The starting design is a 78-residue minibinder that lays two helices against a largely helical target, the cullin neddylation domain-containing protein of Anisakis simplex. All structures and binding effects described here are computed, and none has been measured.

Target sequence: MQNGKEQNRGRINLIGRLQLSTEPSHQAEHDDIIALRVFRIQEAIVKVMKVRKKCQSAQLQTELIELLKHMFQPSRKLIKEQIEWLIENRFIARDPSDFNTFLYVS

Starting binder sequence: SENRERMIRMVRFFIDFIEHMIDRRERRIRELRAEIRRAGGSEAEYLEAQIARLERNVRELKKELKRRKSQLKELESQ

Computed backbone of the complex, before any changes:
Amino acid sequence: MQNGKEQNRGRINLIGRLQLSTEPSHQAEHDDIIALRVFRIQEAIVKVMKVRKKCQSAQLQTELIELLKHMFQPSRKLIKEQIEWLIENRFIARDPSDFNTFLYVS
Amino acid sequence: SENRERMIRMVRFFIDFIEHMIDRRERRIRELRAEIRRAGGSEAEYLEAQIARLERNVRELKKELKRRKSQLKELESQ
Repeated sequence: MQNGKEQNRGRINLIGRLQLSTEPSHQAEHDDIIALRVFRIQEAIVKVMKVRKKCQSAQLQTELIELLKHMFQPSRKLIKEQIEWLIENRFIARDPSDFNTFLYVS
Repeated sequence: SENRERMIRMVRFFIDFIEHMIDRRERRIRELRAEIRRAGGSEAEYLEAQIARLERNVRELKKELKRRKSQLKELESQ
């Protein structure tokens, strides 16, 4: 029961292993962490949508937070921004009949 | 094949980003090593700690880079 992380043992949690500096000159390192989180969110969205094919915004948000919680706590705003980016880049689309539903683009 | 091409683009972008992260850290390490030559005492210890932190980061980034390059090769071979 205490081994709930077993399925993630073979994955490198790069974001959690980078150490932030307290020095003011390390803003670039902070920006790097943010960028890695962005990529992880984008990848997770594509993986979830590939499996589900169709998913409502609220459901997608909940699944992403659960999927990513072992690495970091994604904000809902950041997730929304990545969904919009993926729509622009044609990884996913909005359902024409329901604005709050997303479709996987194959 | 459009989905595969989109995934290839995404993975290549991430590879390029990781390579830039490594390059910036390796440059910073060289700068800090040069700075240590003038430093003494507690300043040198602080700089050595920063170099060690960056070297650990570079090792982890290189592991991720290798994994992503393997992923890309697999995607391109489908």

On the binder's first helix, M10, F14, F17 and M21 cover a nonpolar strip formed by target A35, L36, F39 and F91. At one end, binder N3 and R6 hydrogen bond to target Y104 and the R90 backbone, respectively. At the other, binder R24 and R25 form salt bridges with target D32. From the second helix, R53, E64 and R68 pair with target E29, R40 and E43, respectively. Each candidate edits the parent sequence, the best binder so far, and is compared with it.

The first candidate combines R to L at position 53, N to K at position 57 and E to D at position 60, and is a poorer predicted binder. Leucine gives up the arginine's hydrogen bond to target H26 and its salt bridge with target E29. Binder K57 takes over the pairing with E29 in a shifted pose, apparently without compensating. Position 60 has no lasting contact in either form.

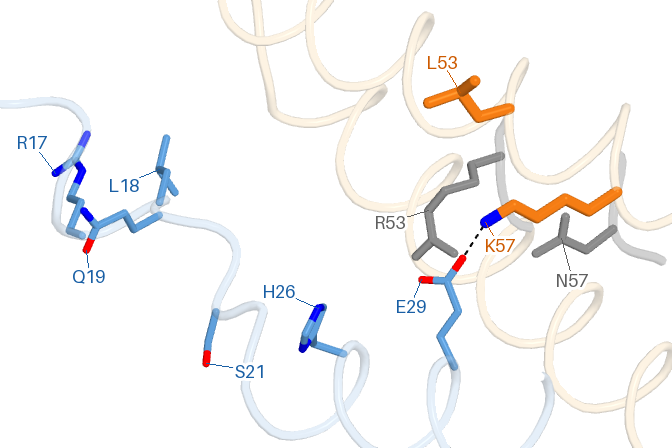
The edits at positions 53 and 57 near target H26 and E29, with old side chains in gray, new ones in orange and target residues in blue. Only one of the repeated predictions is pictured each time, with dashes for its possible hydrogen bonds; a bond that most other predictions lack is treated as absent in the text.

Changing N to I at position 3 and M to Y at position 21 is predicted to be strongly deleterious. No reliable pose emerges, so only the old contacts offer clues. Isoleucine cannot supply the asparagine's side-chain hydrogen bond to target Y104, and tyrosine may be too bulky for the methionine's place against target D32 and L36.

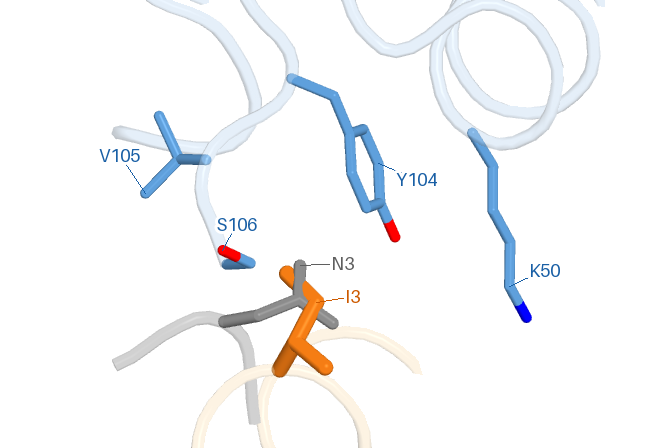
N to I at position 3, near target Y104, V105 and S106.

With M to K at position 21 and R to Y at position 25, the binder underperforms badly in silico, and its placement is uncertain. Lysine might seem suited to target D32, but it also brings charge toward the nonpolar target L36. Tyrosine, meanwhile, cannot replace the arginine's salt bridge with D32.

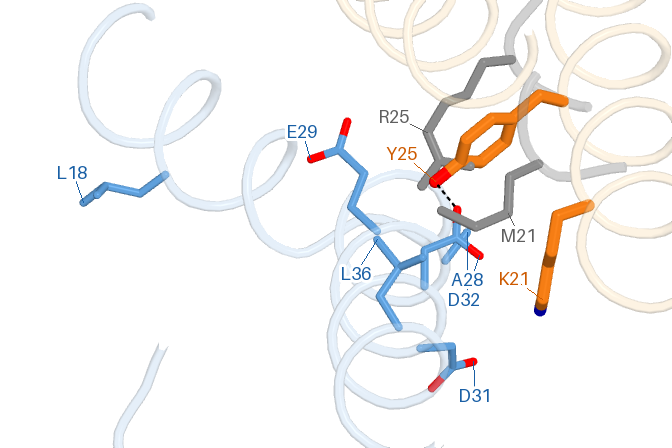
The edits at positions 21 and 25, near target D32 and L36.

The next edits are R to L at position 6, R to L at position 28 and L to Y at position 54. They are predicted to weaken binding greatly and yield no dependable pose. Binder R28 and L54 only graze the target in the parent sequence. Suspicion therefore falls on binder R6, which rests on target R90 and F91 and donates a hydrogen bond that leucine's side chain cannot.

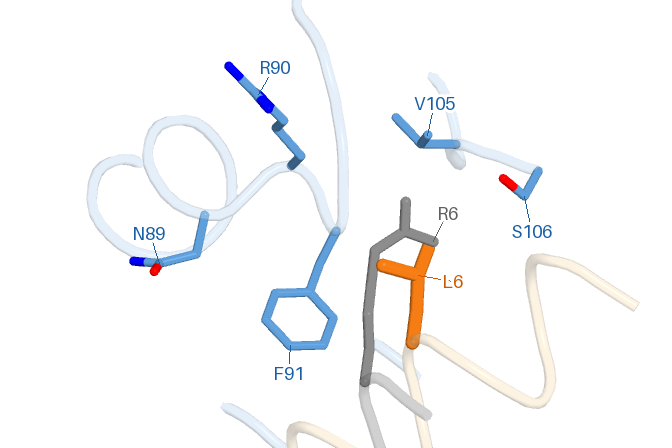
R to L at position 6, near target R90 and F91.

Pairing M to D at position 21 with N to I at position 57 is predicted to be very harmful, with no trustworthy binding geometry. Aspartate would replace the methionine's nonpolar packing with a negative charge beside target D32. That seems the likelier cause, since binder N57 has no regular partner in this parent sequence.

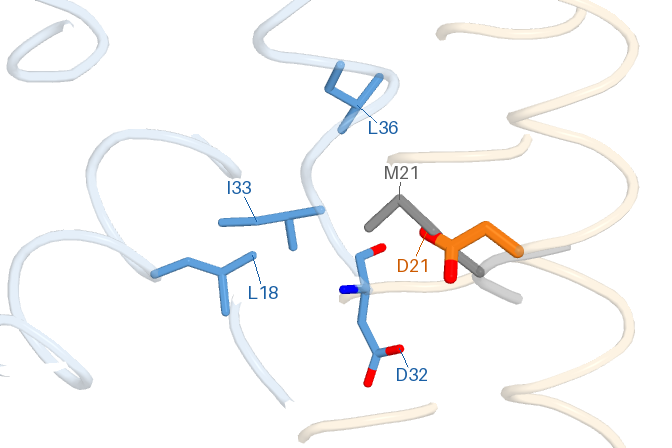
M to D at position 21, near target D32 and L36.

A candidate carrying M to F at position 21, R to E at position 28 and E to Q at position 64 is a much poorer predicted binder, and its pose is unresolved. Phenylalanine keeps position 21 nonpolar but is wider and stiffer than methionine. Glutamine removes the charge that pairs with target R40, while glutamate reverses a charge at the rim. Any of these could contribute.

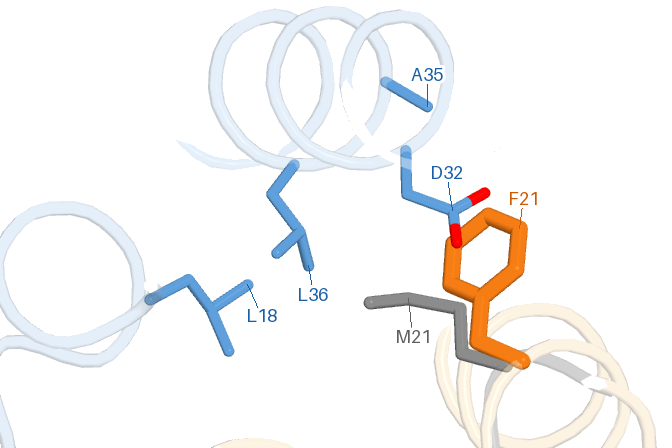
M to F at position 21, overlaid on the parent sequence's pose near target D32 and L36.

Together, N to D at position 3, M to I at position 21 and R to H at position 24 are predicted to weaken binding sharply. No convincing complex results. Aspartate loses the amide's hydrogen-bond donor near target Y104, and the shorter, mostly neutral histidine is an unlikely partner for target D32. Branched isoleucine may lack methionine's reach toward target L36.

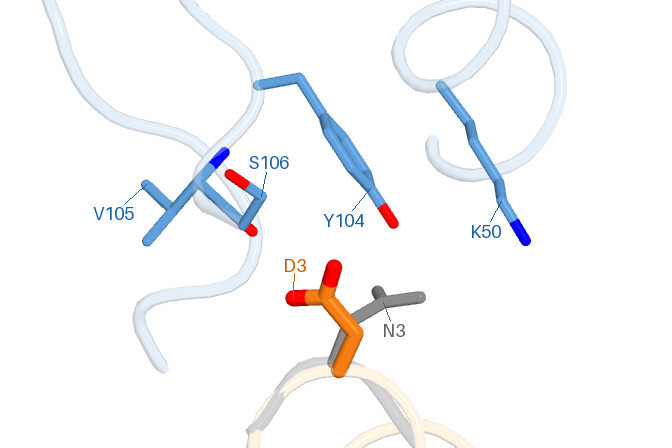
N to D at position 3, overlaid on the parent sequence's pose near target Y104 and V105.

Changing M to L at position 10 and Q to E at position 50 is predicted to be beneficial, and this candidate becomes the parent sequence. Leucine stays against target F39 but leaves target F91, while position 50 has no persistent contact before or after. A helix-favoring nonpolar residue is plausible beside an aromatic ring, but the contacts do not explain the gain.

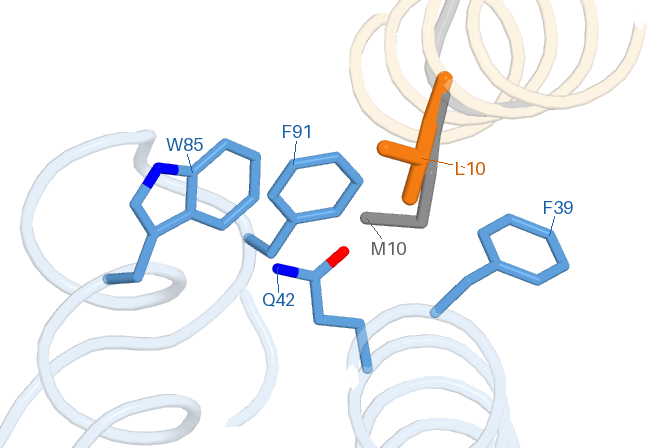
M to L at position 10, with the old binder overlaid on the new pose near target F39, W85 and F91.

The combination of E to A at position 2, F to H at position 14 and I to V at position 18 outperforms in silico and is carried forward. Histidine gives up the phenylalanine's contact with target L36, but keeps a ring against target F39 and adds a hydrogen bond to target Q42, which may suit this partly polar spot. Binder V18 brushes L36, and position 2 stays out of contact. Nearby, binder M7 meets target F91, and binder L10 moves from F39 to target W85.

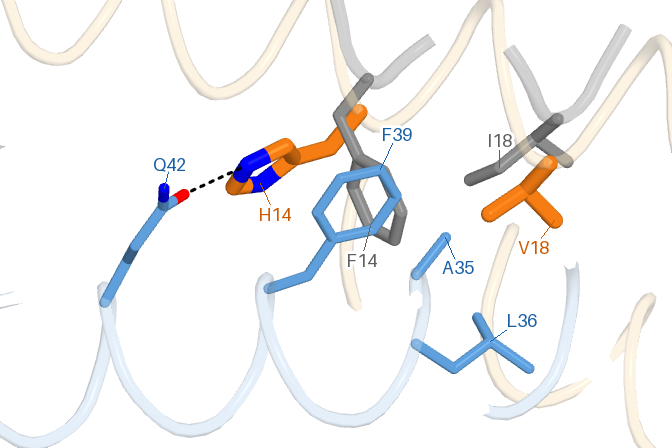
The edits at positions 14 and 18, near target L36, F39 and Q42.

Introducing V to L at position 18 and R to K at position 53 is predicted to be highly deleterious. Leucine reaches target F39, but the pose shifts and binder M7 leaves target F91. In the parent sequence, binder R53 hydrogen bonds to the target Q19 backbone and pairs with target E29, whereas lysine merely rests on target S25. Charge alone may not replace arginine's reach and broad hydrogen-bonding group.

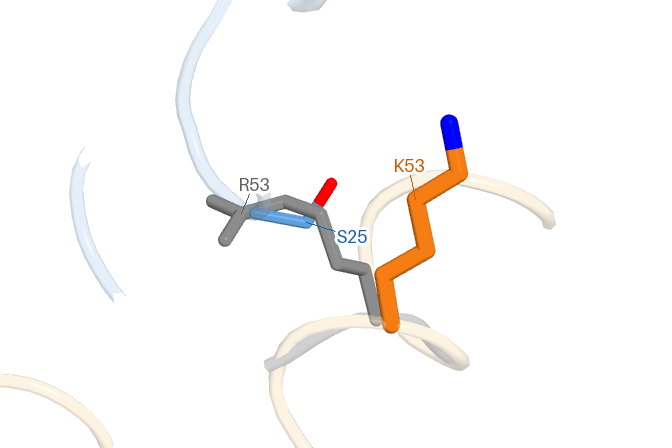
R to K at position 53, with the old binder overlaid on the new pose near target S25.

With H to Y at position 14 and E to K at position 60, the candidate is a far poorer predicted binder. Tyrosine covers target L36 and F39 but loses the hydrogen bond to target Q42. Binder E60 forms a salt bridge with target R17 in this parent sequence, and reversing its charge removes that contact. The pose shifts, and both losses may matter.

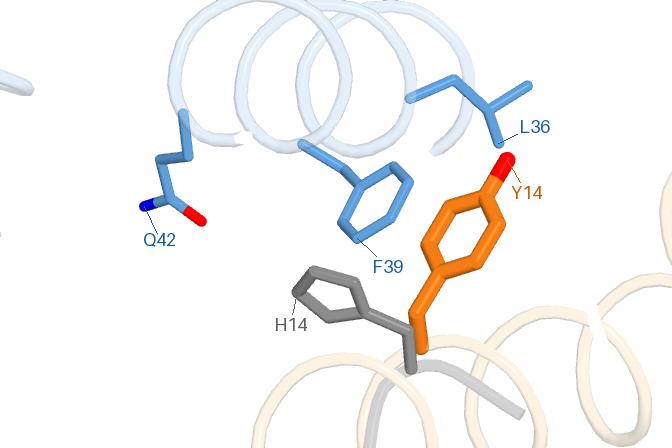
H to Y at position 14, near target L36, F39 and Q42.

The edits R to A at position 25 and E to V at position 60 are predicted to weaken binding markedly. Both replace a charged residue with a small nonpolar one, removing the salt bridges to target D32 and R17, respectively. Neither replacement finds a steady partner, and a new hydrogen bond from binder Q71 to target E43 appears insufficient to compensate.

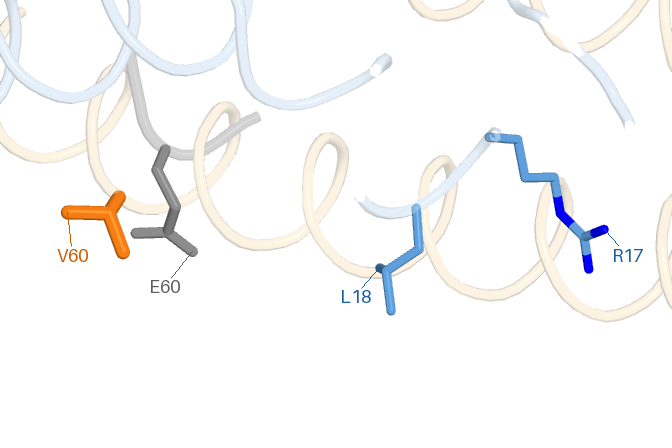
E to V at position 60, near target R17 and L18.

Changing R to Q at both positions 25 and 67 is predicted to be very harmful. Binder Q25 no longer engages target D32. Binder Q67 relieves a like-charge approach to target R40 but forfeits a salt bridge with target E43, and binder N3 also loses its hydrogen bond to target Y104. Neutral polar groups seem to be weak substitutes beside these acids.

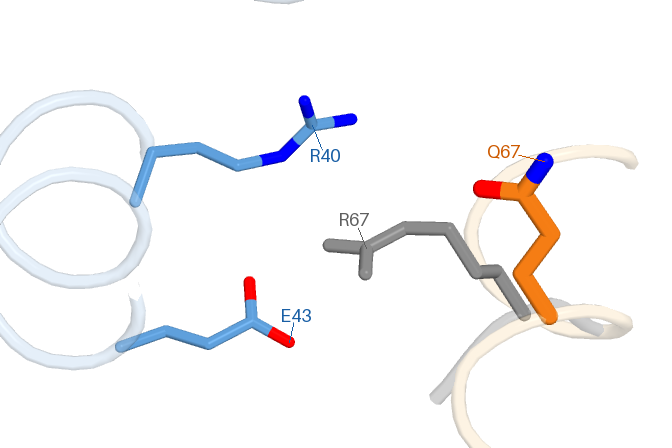
R to Q at position 67, near target R40 and E43.

A candidate with N to H at position 57 and R to S at position 68 is predicted to strengthen binding and becomes the parent sequence. Position 57 trades contacts with target L18 and Q19 for packing on target L14. Serine gives up a salt bridge with target E43 but removes a positive charge near target R40, which may ease repulsion. As the pose shifts, binder N3 settles against target F91 and binder H14 loses its hydrogen bond to target Q42, so that bond appears dispensable.

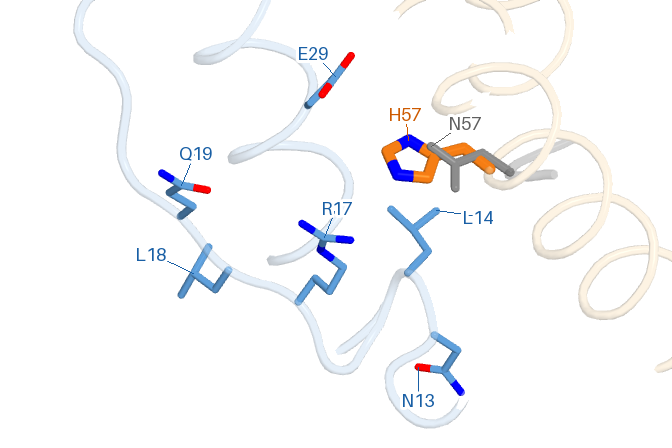
N to H at position 57, near target L14, L18 and Q19.

Combining A to Q at position 2, R to Q at position 6 and R to T at position 24 gives a much poorer predicted binder, in a shifted pose. Position 2 remains out of contact. Binder Q6 keeps target F91 and hydrogen bonds to the target N89 backbone, but no longer rests on target R90. Threonine loses the salt bridge to target D32, perhaps the larger cost.

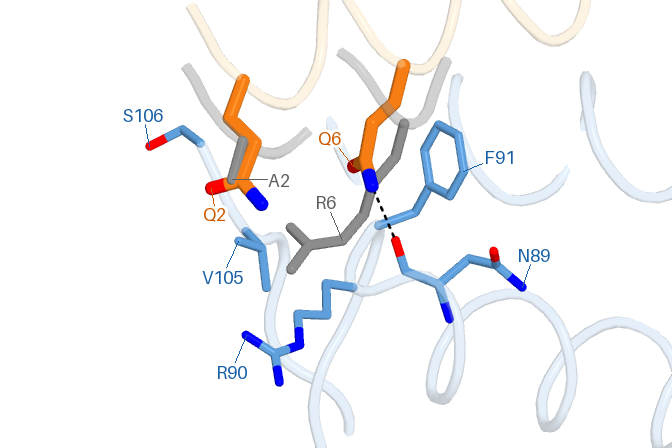
The edits at positions 2 and 6, near target N89, R90 and F91.

The set of V to T at position 11, H to F at position 57 and E to Y at position 60 is predicted to be neutral and is not kept. Threonine preserves the valine's contact with target F39. Positions 57 and 60 both leave target L14, the phenylalanine for target E29, D32 and I33, and the tyrosine for target L36. Binder E60 no longer pairs with target R17 in this parent sequence, which may explain why replacing it is tolerated here.

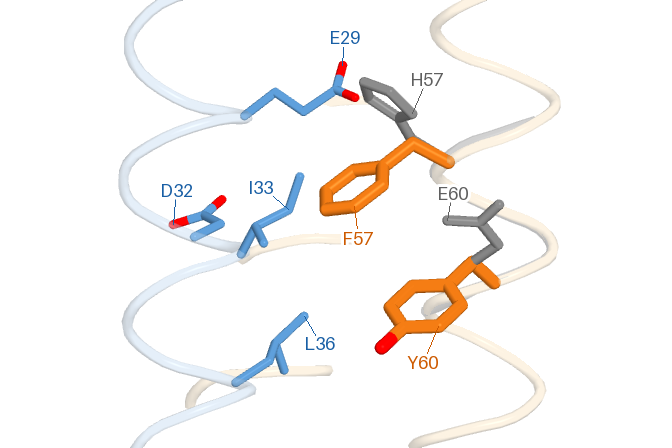
The edits at positions 57 and 60, with the old binder overlaid on the new pose near target E29, D32, I33 and L36.

With R to Y at position 24, R to K at position 53 and E to L at position 64, the binder underperforms severely in silico and cannot be placed reliably. The original residues form salt bridges with target D32, E29 and R40, respectively. Tyrosine and leucine cannot supply those charges, and lysine may again be an inadequate stand-in for arginine.

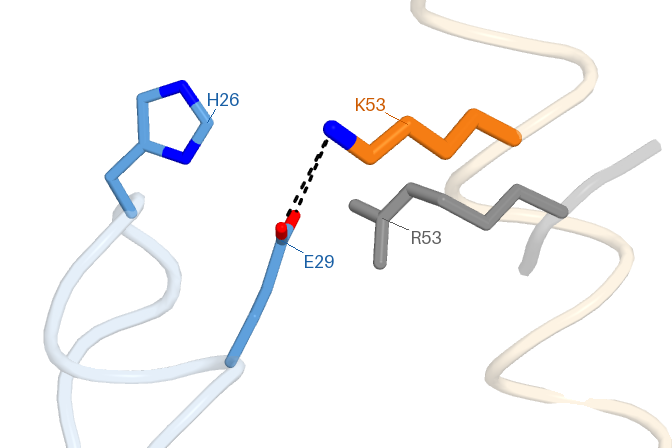
R to K at position 53, near target H26 and E29.

Changing S to E at position 42 and Q to E at position 78 is predicted to be harmless but brings no gain, so the parent sequence stands. Position 42 has no regular target contact, and the terminal residue only skims target K50 in either form. The added charges probably remain mostly in solvent.

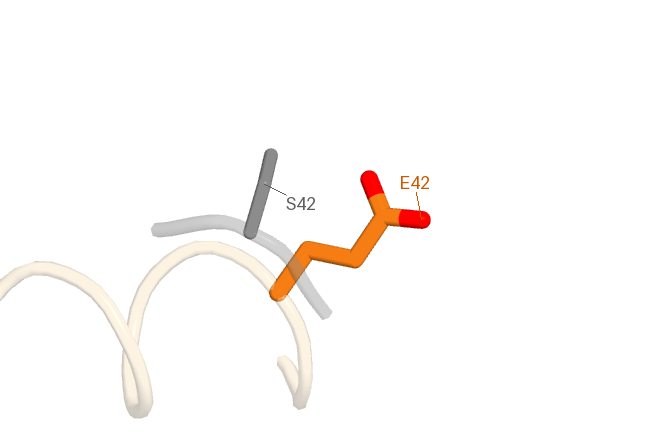
S to E at position 42, with no target residue close enough to be drawn.

The best design overall carries A2, L10, H14, V18, E50, H57 and S68. It is a far better predicted binder than the starting design, and its interface is modelled with confidence.

Final binder sequence: SANRERMIRLVRFHIDFVEHMIDRRERRIRELRAEIRRAGGSEAEYLEAEIARLERHVRELKKELKRSKSQLKELESQ

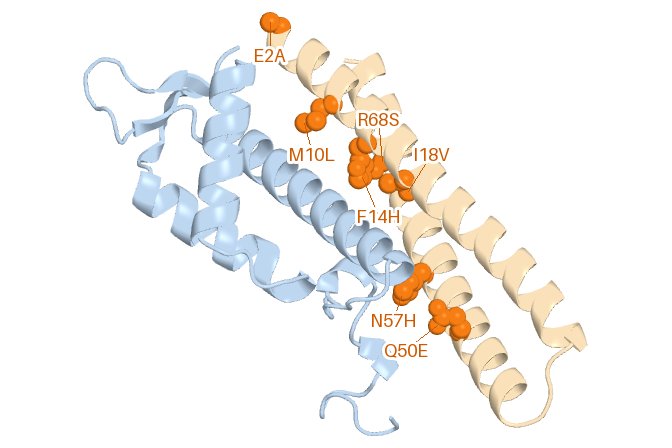
The final complex, with the target in pale blue, the binder in pale orange and side chains that differ from the start as orange spheres.

Because the edits come in groups, the preferences of single positions are inferences. The predictions favor a mostly nonpolar face on the first helix, with binder M7, L10, V11 and H14 gathered around target F39, W85 and F91, and binder F17 on target A35. Position 21 appears to need flexible methionine against target D32 and L36, since every candidate with a charged, aromatic or branched replacement loses a reliable pose. At the helix's start, the predictions favor keeping binder N3 and R6 beside target F91.

Around this core, they favor arginine at binder positions 24 and 25 for target D32, at 53 for target E29 and at 67 for target E43, with glutamate at 64 for target R40. Binder H57 near target L14, together with a small, uncharged residue at 68, is also favored, and positions 57 and 60 can accept aromatic rings in the final setting. The edits to avoid are those that disturb M21, or that shorten or neutralize the side chains facing target D32, E29 and R40.